Fitting an antibody to the helical surface of SdhE

This site poses a mixed chemical problem: aromatic and aliphatic side chains lie beside histidines and arginines, so a binder must cover greasy surface while accommodating polar and charged groups. The target is the FAD assembly factor SdhE from Pseudomonadota, and the binder is an antibody Fv. No experiment stands behind these structures or outcomes; all are computed predictions.

Target sequence: MSQVEHVLWPRNVVRWRSRRGILELDLILMPFFDAYYHHLTPDQRHLHQWLLSQADADLQKWIFRKDRDPDLDPLHLSWIDFVSESVPSPII

Starting design: VH: QVQLVQSGGGLVQPGGSLRVSCAASGFTFSDYHMDWVRQAPGKGFEWVGRSESKLDDYTTEYAASVRGRFTISRHTSEDLLYLELNTVKTEDTAVYFCAREEPLQVDEFWVHPALDIWGQGTMVTVSS VL: DIQMTQSPSSVSASVGDRVIITCRASQGVTRFLAWYQQKPGRAPRLLIYDISNLQSGVPSRFSGRGSGTEFTLTINSLQPEDFATYYCQQLYTPPLTFGGGTKVEIK

In silico complex, binder last:
């Protein structure tokens, strides 16, 4: 709960950060933004900003390989699961 | 006491303009997304568009069929939602409903929206 | 755009009958699926949100189920006040499209 994390990004910045340029991440993060973001509370939007601030390699590890760092905050872990499970599975 | 009361409507010629209004009461208007949905006589529903809540700066979205011709706006001090129909066509003939979009929460992280409160509807007829 | 297809378009039924209405989405809508009831000359009312959760004041004879792209509304033991038209709606992504409706009529 740092002072830096009290400020919500403008919606267009959140959208920009959702587009990672990696197909498997874009198939999760872009549809999540389009469908869910405007329904999120301010606290949930702060959780999402934390998620979008993470490196692509970490996101891929956590979301697709289910490899979770033991130091991850339980709330952040729950948010990773919520986001990854909230969108339809892409057609393989 | 949560309710949406609509007004306006009536007959308008093709190419003309009309405004329909929706008055909210019994809830904090600025906290909710507000939607417009229309139903042509004897038909089902078509989503027209929405005005998002204050948290999202009241950003508006529109169905392709009305984009560029219709405008959704709010009078925030009066808790009024507006739909301005411009350059109307005969296919815009319908009953227009305003509705509150409630993100009905199932548990701590699940947010599942629905249109939980509807206005009574306003008939707009586009005819020469 | 996500198309929502309802079937049947109408059903004739008697009081006490079990009625099943199906709604199919052209692509996945997660759990963002609601059901509405509309009587002639009236605004719709919300029956079910999140696929299966009953709105306050909705009788327990109504139930919803489904996942992904296929959803059903079931009325167990139809009552006189249930003769109406029923609509599904996806709220996953704009435009927030509705099914074509299912008219439940007295036999």
């Amino acid at each position: 709960m740092s002072q830096v994390e009290h400020v919500l990004w403008p919606r267009n910045v959140v959208r920009w950060r959702s587009r990672r340029g990696i197909l498997e991440l874009d198939l999760i993060l872009m549809p999540f933004f389009d469908a869910y973001y405007h329904h999120l509370t301010p606290d949930q939007r702060h959780l999402h900003q934390w998620l979008l601030s993470q490196a692509d390699a970490d996101l891929q590890k956590w979301i697709f390989r289910k490899d979770r760092d033991p130091d991850l905050d339980p709330l952040h872990l729950s948010w990773i699961d919520f986001v990854s499970e909230s969108v339809p599975s892409p057609i393989i | 006491q949560v309710q949406l009361v609509q007004s306006g409507g009536g007959l308008v010629q093709p190419g003309g303009s009309l405004r329909v209004s929706c008055a909210a009461s019994g809830f904090t208007f600025s906290d909710y997304h507000m939607d417009w949905v229309r139903q042509a006589p004897g038909k089902g529903f078509e989503w027209v568009g929405r005005s998002e809540s204050k948290l999202d700066d009241y950003t508006t979205e529109y169905a392709a069929s009305v984009r560029g011709r219709f405008t959704i706006s709010r009078h925030t001090s009066e808790d009024l939602l507006y739909l301005e129909l411009n350059t109307v066509k005969t296919e815009d003939t319908a009953v227009y409903f305003c509705a509150r979009e409630e993100p009905l929460q199932v548990d701590e992280f699940w947010v599942h929206p629905a249109l939980d409160i509807w206005g009574q509807g306003t008939m707009v007829t586009v005819s020469s | 755009d996500i198309q929502m297809t309802q079937s049947p378009s109408s059903v004739s039924a008697s009081v006490g009958d079990r009625v099943i209405i199906t709604c199919r989405a052209s692509q996945g809508v997660t759990r963002f699926l609601a059901w509405y009831q509309q009587k002639p000359g009236r605004a719709p009312r919300l029956l079910i949100y999140d696929i299966s959760n009953l709105q306050s004041g909705v009788p327990s004879r109504f139930s919803g189920r489904g996942s992904g792209t296929e959803f059903t509304l079931t009325i167990n033991s139809l009552q006189p006040e249930d003769f109406a038209t029923y609509y599904c709606q996806q709220l996953y992504t704009p435009p927030l499209t509705f099914g074509g409706g299912t008219k439940v009529e007295i036999k």

Numbering runs sequentially along each chain, without an antibody numbering scheme. Each variant is made from, and compared with, the best design so far, called the incumbent.

Assume heavy-chain V111P is introduced. Is binding predicted to drop? No, it is predicted to rise sharply. In CDR-H3, valine packs against target H39 alone, whereas proline also reaches Y36 and F82. Heavy-chain W110 gains contact with target S86, and heavy-chain D56 forms a salt bridge with target R11. Proline probably both fits among the rings and stiffens the loop. This variant becomes the incumbent.

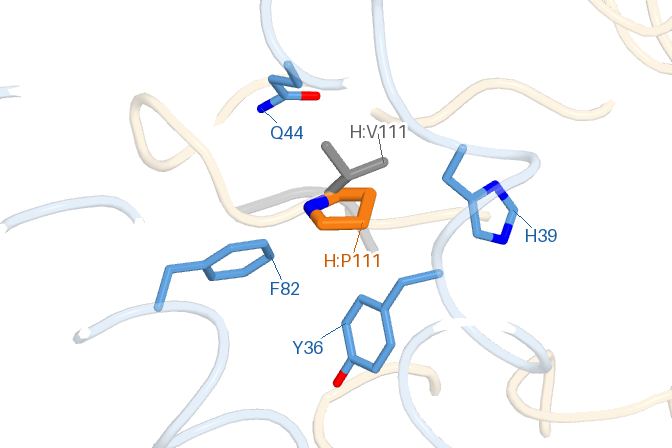
Heavy-chain V111P with target Y36, H39, Q44 and F82, showing the old side chain in gray, the new one in orange and target residues in blue. The close-ups each come from a single predicted structure, whose polar contacts are dashed; the discussion ignores those that don't recur across predictions.

Does heavy-chain E108Q weaken or strengthen predicted binding? Neither; it holds steady. This CDR-H3 glutamate only grazes target Q44, and glutamine grazes Q44 and L75. The charge seems unimportant at so marginal a contact, and E108 stays.

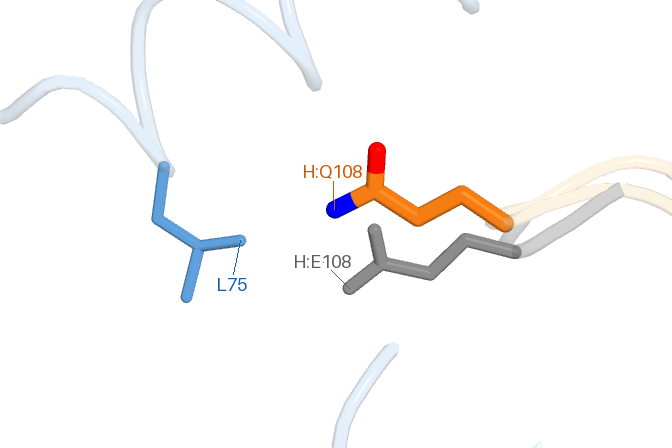
Heavy-chain E108Q with target L75.

Would heavy-chain P111G make a stronger or weaker candidate? Much weaker, the prediction says. Proline's packing against target Y36, H39 and F82 disappears. Heavy-chain D56, F109 and W110 also lose their packing against target H38, F82 and S86, respectively. Glycine offers no side chain and more flexibility, which probably unsettles its neighbors. Proline stays.

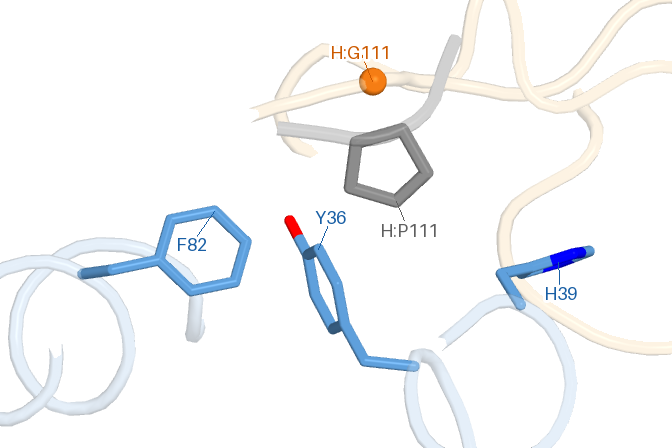
Heavy-chain P111G with target Y36, H39 and F82.

Can light-chain L91V out-bind the incumbent in the model? No, it falls short. Both leucine and valine at this CDR-L3 position barely reach target H39, so the contacts do not explain the loss. Leucine is kept.

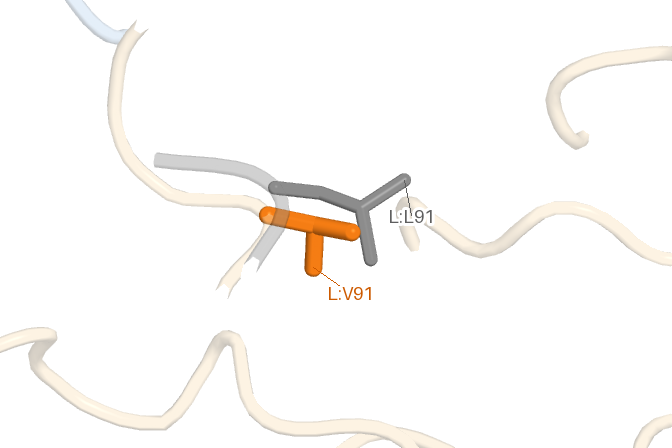
Light-chain L91V, with no target residue near enough to draw.

Could heavy-chain E101Y + W110I weaken the interaction? Yes, it is predicted to weaken greatly. In the incumbent's CDR-H3, E101 brushes target H39, while W110 lies against target Y36, F82, E85 and S86. The variant cannot be placed reliably on the target, so its contacts are unknown. Losing the broad indole ring may hurt, as may accommodating a bulky tyrosine, but the two cannot be separated. Neither is kept.

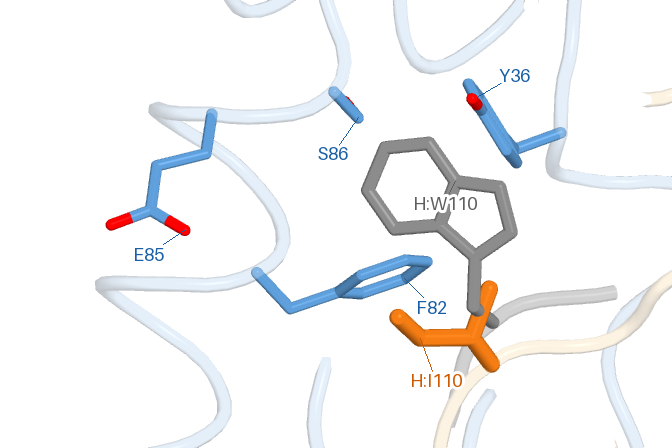
Heavy-chain W110I with target Y36, F82, E85 and S86.

Briefly: heavy-chain P103S + light-chain T93S and predicted binding? The pair improves it. In CDR-H3, P103 has no lasting target contact, whereas serine packs against target H39 and hydrogen-bonds to it. In CDR-L3, T93 grazes target A35, and serine loses that touch. Pairing a small hydroxyl with histidine is a plausible source of the gain, though neither substitution is tested alone. Both enter the new incumbent.

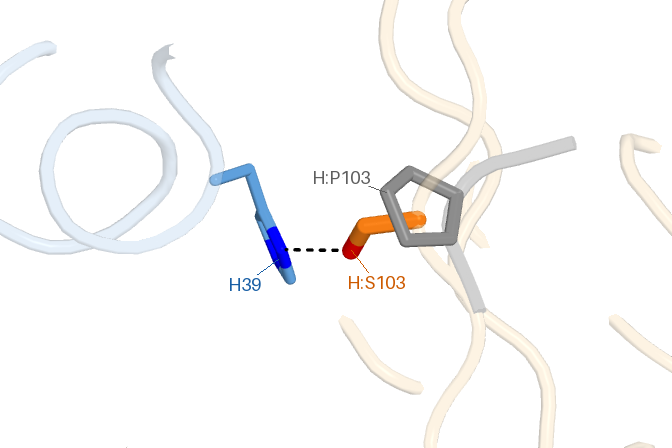
Heavy-chain P103S with target H39.

Assume light-chain T30N is introduced. Is binding predicted to drop? Yes, it is. This CDR-L1 threonine packs against target P88; asparagine instead hydrogen-bonds to target Y36 and the backbone of S86. The new bonds may not repay the lost packing and the cost of taking an amide out of water. Threonine stays.

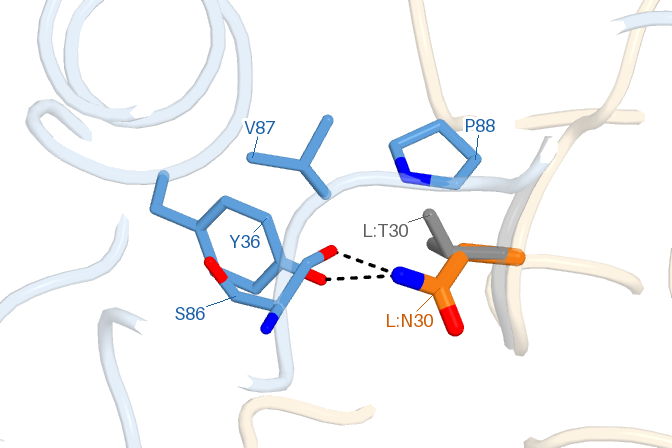
Light-chain T30N with target Y36, S86, V87 and P88.

Does heavy-chain D107E weaken or strengthen predicted binding? Neither; it is about the same. This CDR-H3 position makes no steady target contact with either acid, so the extra methylene probably has little to act on. The incumbent stands.

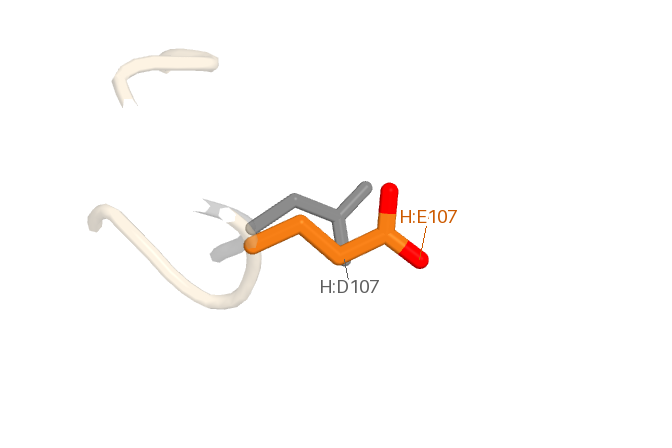
Heavy-chain D107E, with no target residue near enough to draw.

Would light-chain G28I make a stronger or weaker candidate? Neither; it seems equivalent in the model. In CDR-L1, glycine barely meets target P88 and isoleucine packs against it, but light-chain Y92 loses its own contact with P88. One contact may simply replace another, and glycine stays.

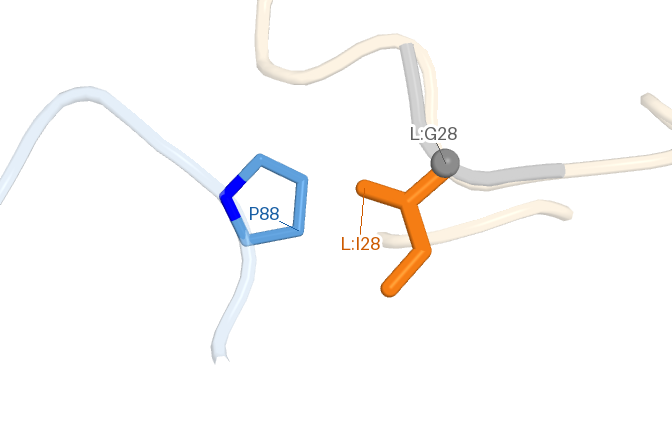
Light-chain G28I with target P88.

Can light-chain F32Y out-bind the incumbent in the model? No, it falls far short. Both rings at this CDR-L1 position pack against target Y36 and H39, but the variant loses the salt bridge between heavy-chain D56 and target R11. The added hydroxyl may fit poorly and shift the binder, although the local contacts do not show why the loss is so large. Phenylalanine stays.

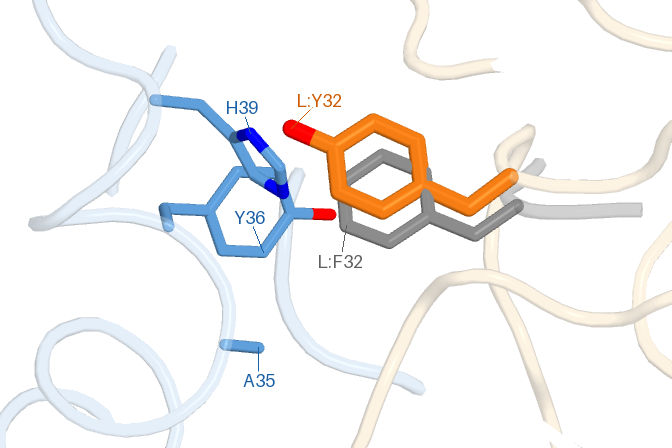
Light-chain F32Y with target A35, Y36 and H39.

Could heavy-chain Q105N weaken the interaction? Unlikely; it is predicted to stay similar. This CDR-H3 glutamine skims target H39, T41 and Q44, and the shorter asparagine makes no lasting contact. Meanwhile, heavy-chain E52 gains packing against target H38. The glancing contacts appear dispensable, but the incumbent is unchanged.

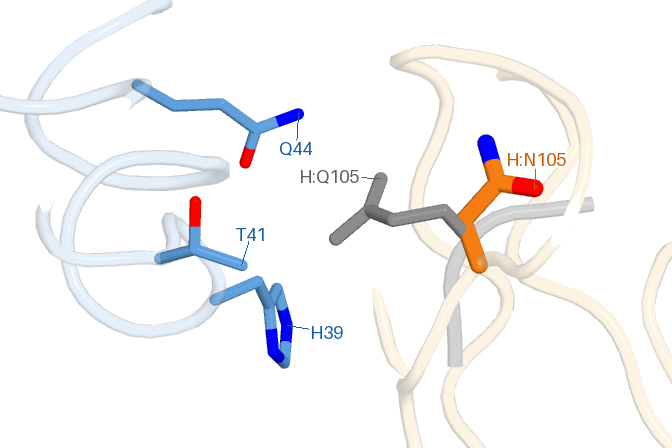
Heavy-chain Q105N with target H39, T41 and Q44.

Briefly: heavy-chain S103F and predicted binding? It impairs it. Phenylalanine still packs against target H39 but cannot supply serine's hydrogen bond. That suggests this CDR-H3 position benefits from the hydroxyl, from a small side chain, or from both. Serine stays.

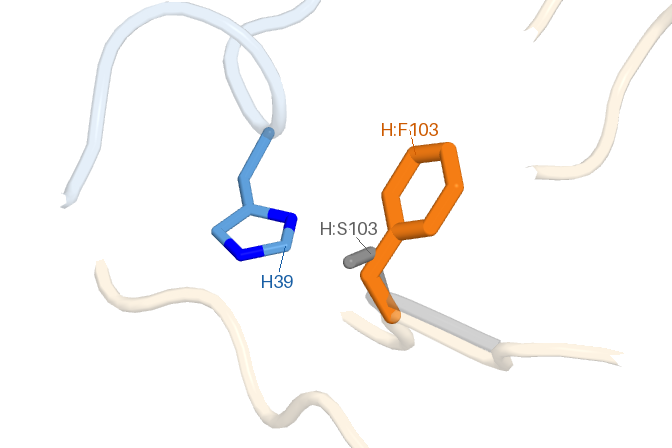
Heavy-chain S103F with target H39.

Assume heavy-chain R50Y + light-chain T30M is introduced. Is binding predicted to drop? No, it is predicted to stay level. In CDR-H2, arginine's hydrogen bond to target H38 gives way to a faint touch from tyrosine. In CDR-L1, methionine extends threonine's packing from target P88 to S86 and V87 as well, while light-chain Y92 loses P88. Gains and losses may cancel, or both substitutions may be neutral. Neither is carried forward.

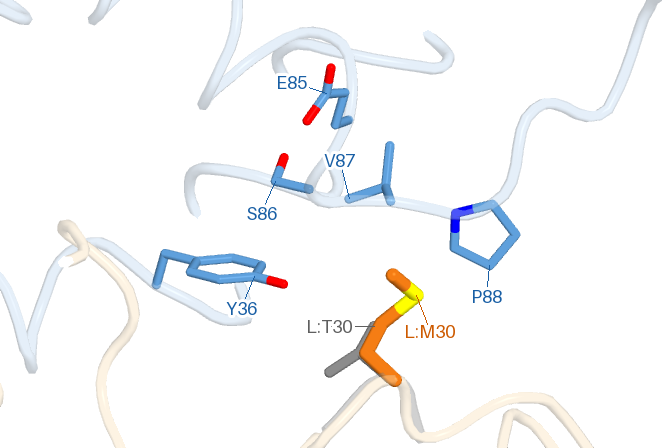
Light-chain T30M with target Y36, E85, S86, V87 and P88.

Does heavy-chain E52W weaken or strengthen predicted binding? It strengthens it. This CDR-H2 glutamate forms a salt bridge with target R11, whereas tryptophan packs against both R11 and H38. An indole can lie against arginine and histidine, and that broad contact probably outweighs the ion pair, especially as heavy-chain D56 still pairs with R11. This variant becomes the incumbent.

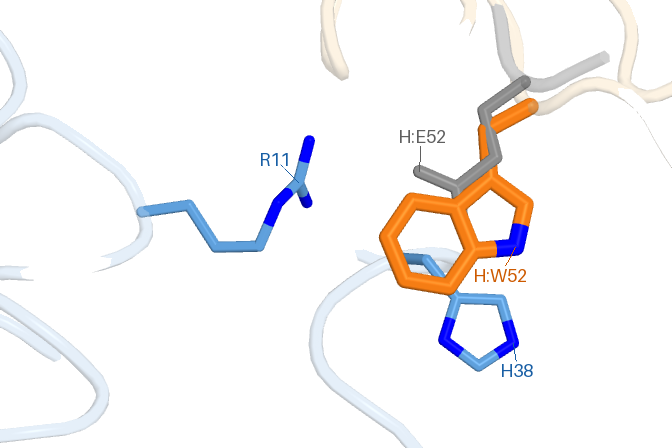
Heavy-chain E52W with target R11 and H38.

Would light-chain Y92F make a stronger or weaker candidate? Weaker, by prediction. Both rings at this CDR-L3 position pack against target A35. The hydroxyl seems to matter, but the contacts do not reveal why. Tyrosine stays.

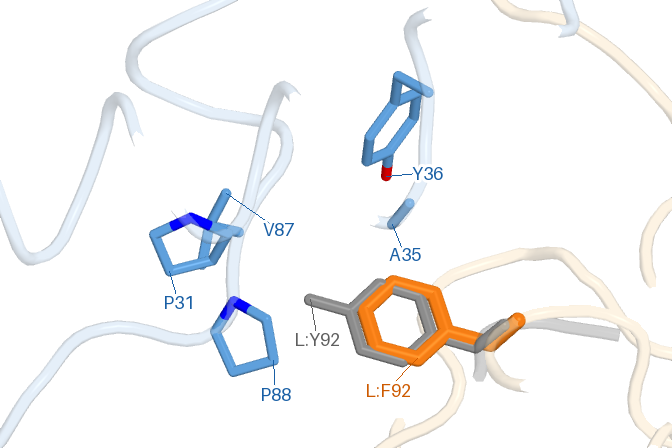
Light-chain Y92F with target P31, A35, Y36, V87 and P88.

Can heavy-chain D107E out-bind the incumbent in the model, now that heavy-chain W52 is present? No, it ties. Again, neither acid holds a contact with the target. Nearby, heavy-chain F109 gains packing against target Q44, without evident benefit, and aspartate stays.

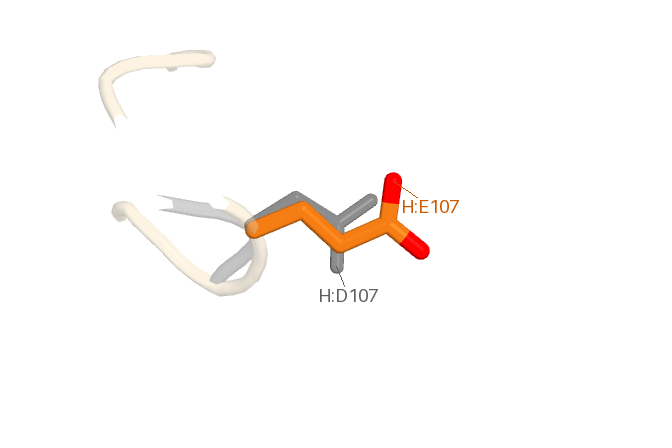
Heavy-chain D107E, with no target residue close enough to show.

The best design overall combines heavy-chain V111P + P103S + E52W with light-chain T93S. It is predicted to bind far better than the starting design, and its interface is modelled with confidence.

Final design: VH: QVQLVQSGGGLVQPGGSLRVSCAASGFTFSDYHMDWVRQAPGKGFEWVGRSWSKLDDYTTEYAASVRGRFTISRHTSEDLLYLELNTVKTEDTAVYFCAREESLQVDEFWPHPALDIWGQGTMVTVSS VL: DIQMTQSPSSVSASVGDRVIITCRASQGVTRFLAWYQQKPGRAPRLLIYDISNLQSGVPSRFSGRGSGTEFTLTINSLQPEDFATYYCQQLYSPPLTFGGGTKVEIK

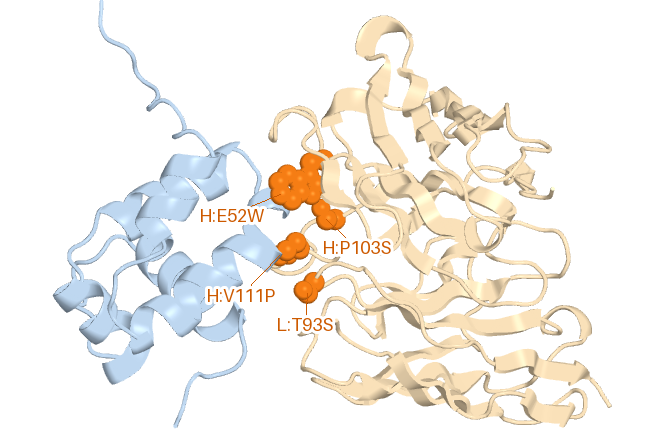
The final complex, with the target in pale blue, the binder in pale orange and side chains that differ from the start as orange spheres.

What does this target want from a binder? The predictions favor a firm, largely nonpolar CDR-H3 against its helices. Heavy-chain F109 covers target L47, L75, S78, W79 and F82, while heavy-chain W110 covers Y36, F82, E85 and S86, though neither is varied alone. The clearest preference is for proline at heavy-chain 111, against target Y36, H39 and F82. Around target H39, the predictions also favor a small hydrogen-bonding side chain at heavy-chain 103 and phenylalanine at light-chain 32.

Beside target R11 and H38, they favor tryptophan over glutamate at heavy-chain 52. Polar contacts persist there, with heavy-chain H33 and R50 hydrogen-bonding to target H38, and heavy-chain D56 pairing with target R11 and R45. On the light chain, the favored design keeps L91, Y92 against target A35, and T30, which hydrogen-bonds to target Y36 in the final model.

The predictions argue against glycine at heavy-chain 111, phenylalanine at heavy-chain 103 and the heavy-chain pair E101Y + W110I. They also disfavor light-chain T30N, F32Y, L91V and Y92F, so even conservative substitutions can be costly. Those tried at heavy-chain 105, 107 and 108 and light-chain 28 make little predicted difference, and an added contact counts only if the whole interface benefits.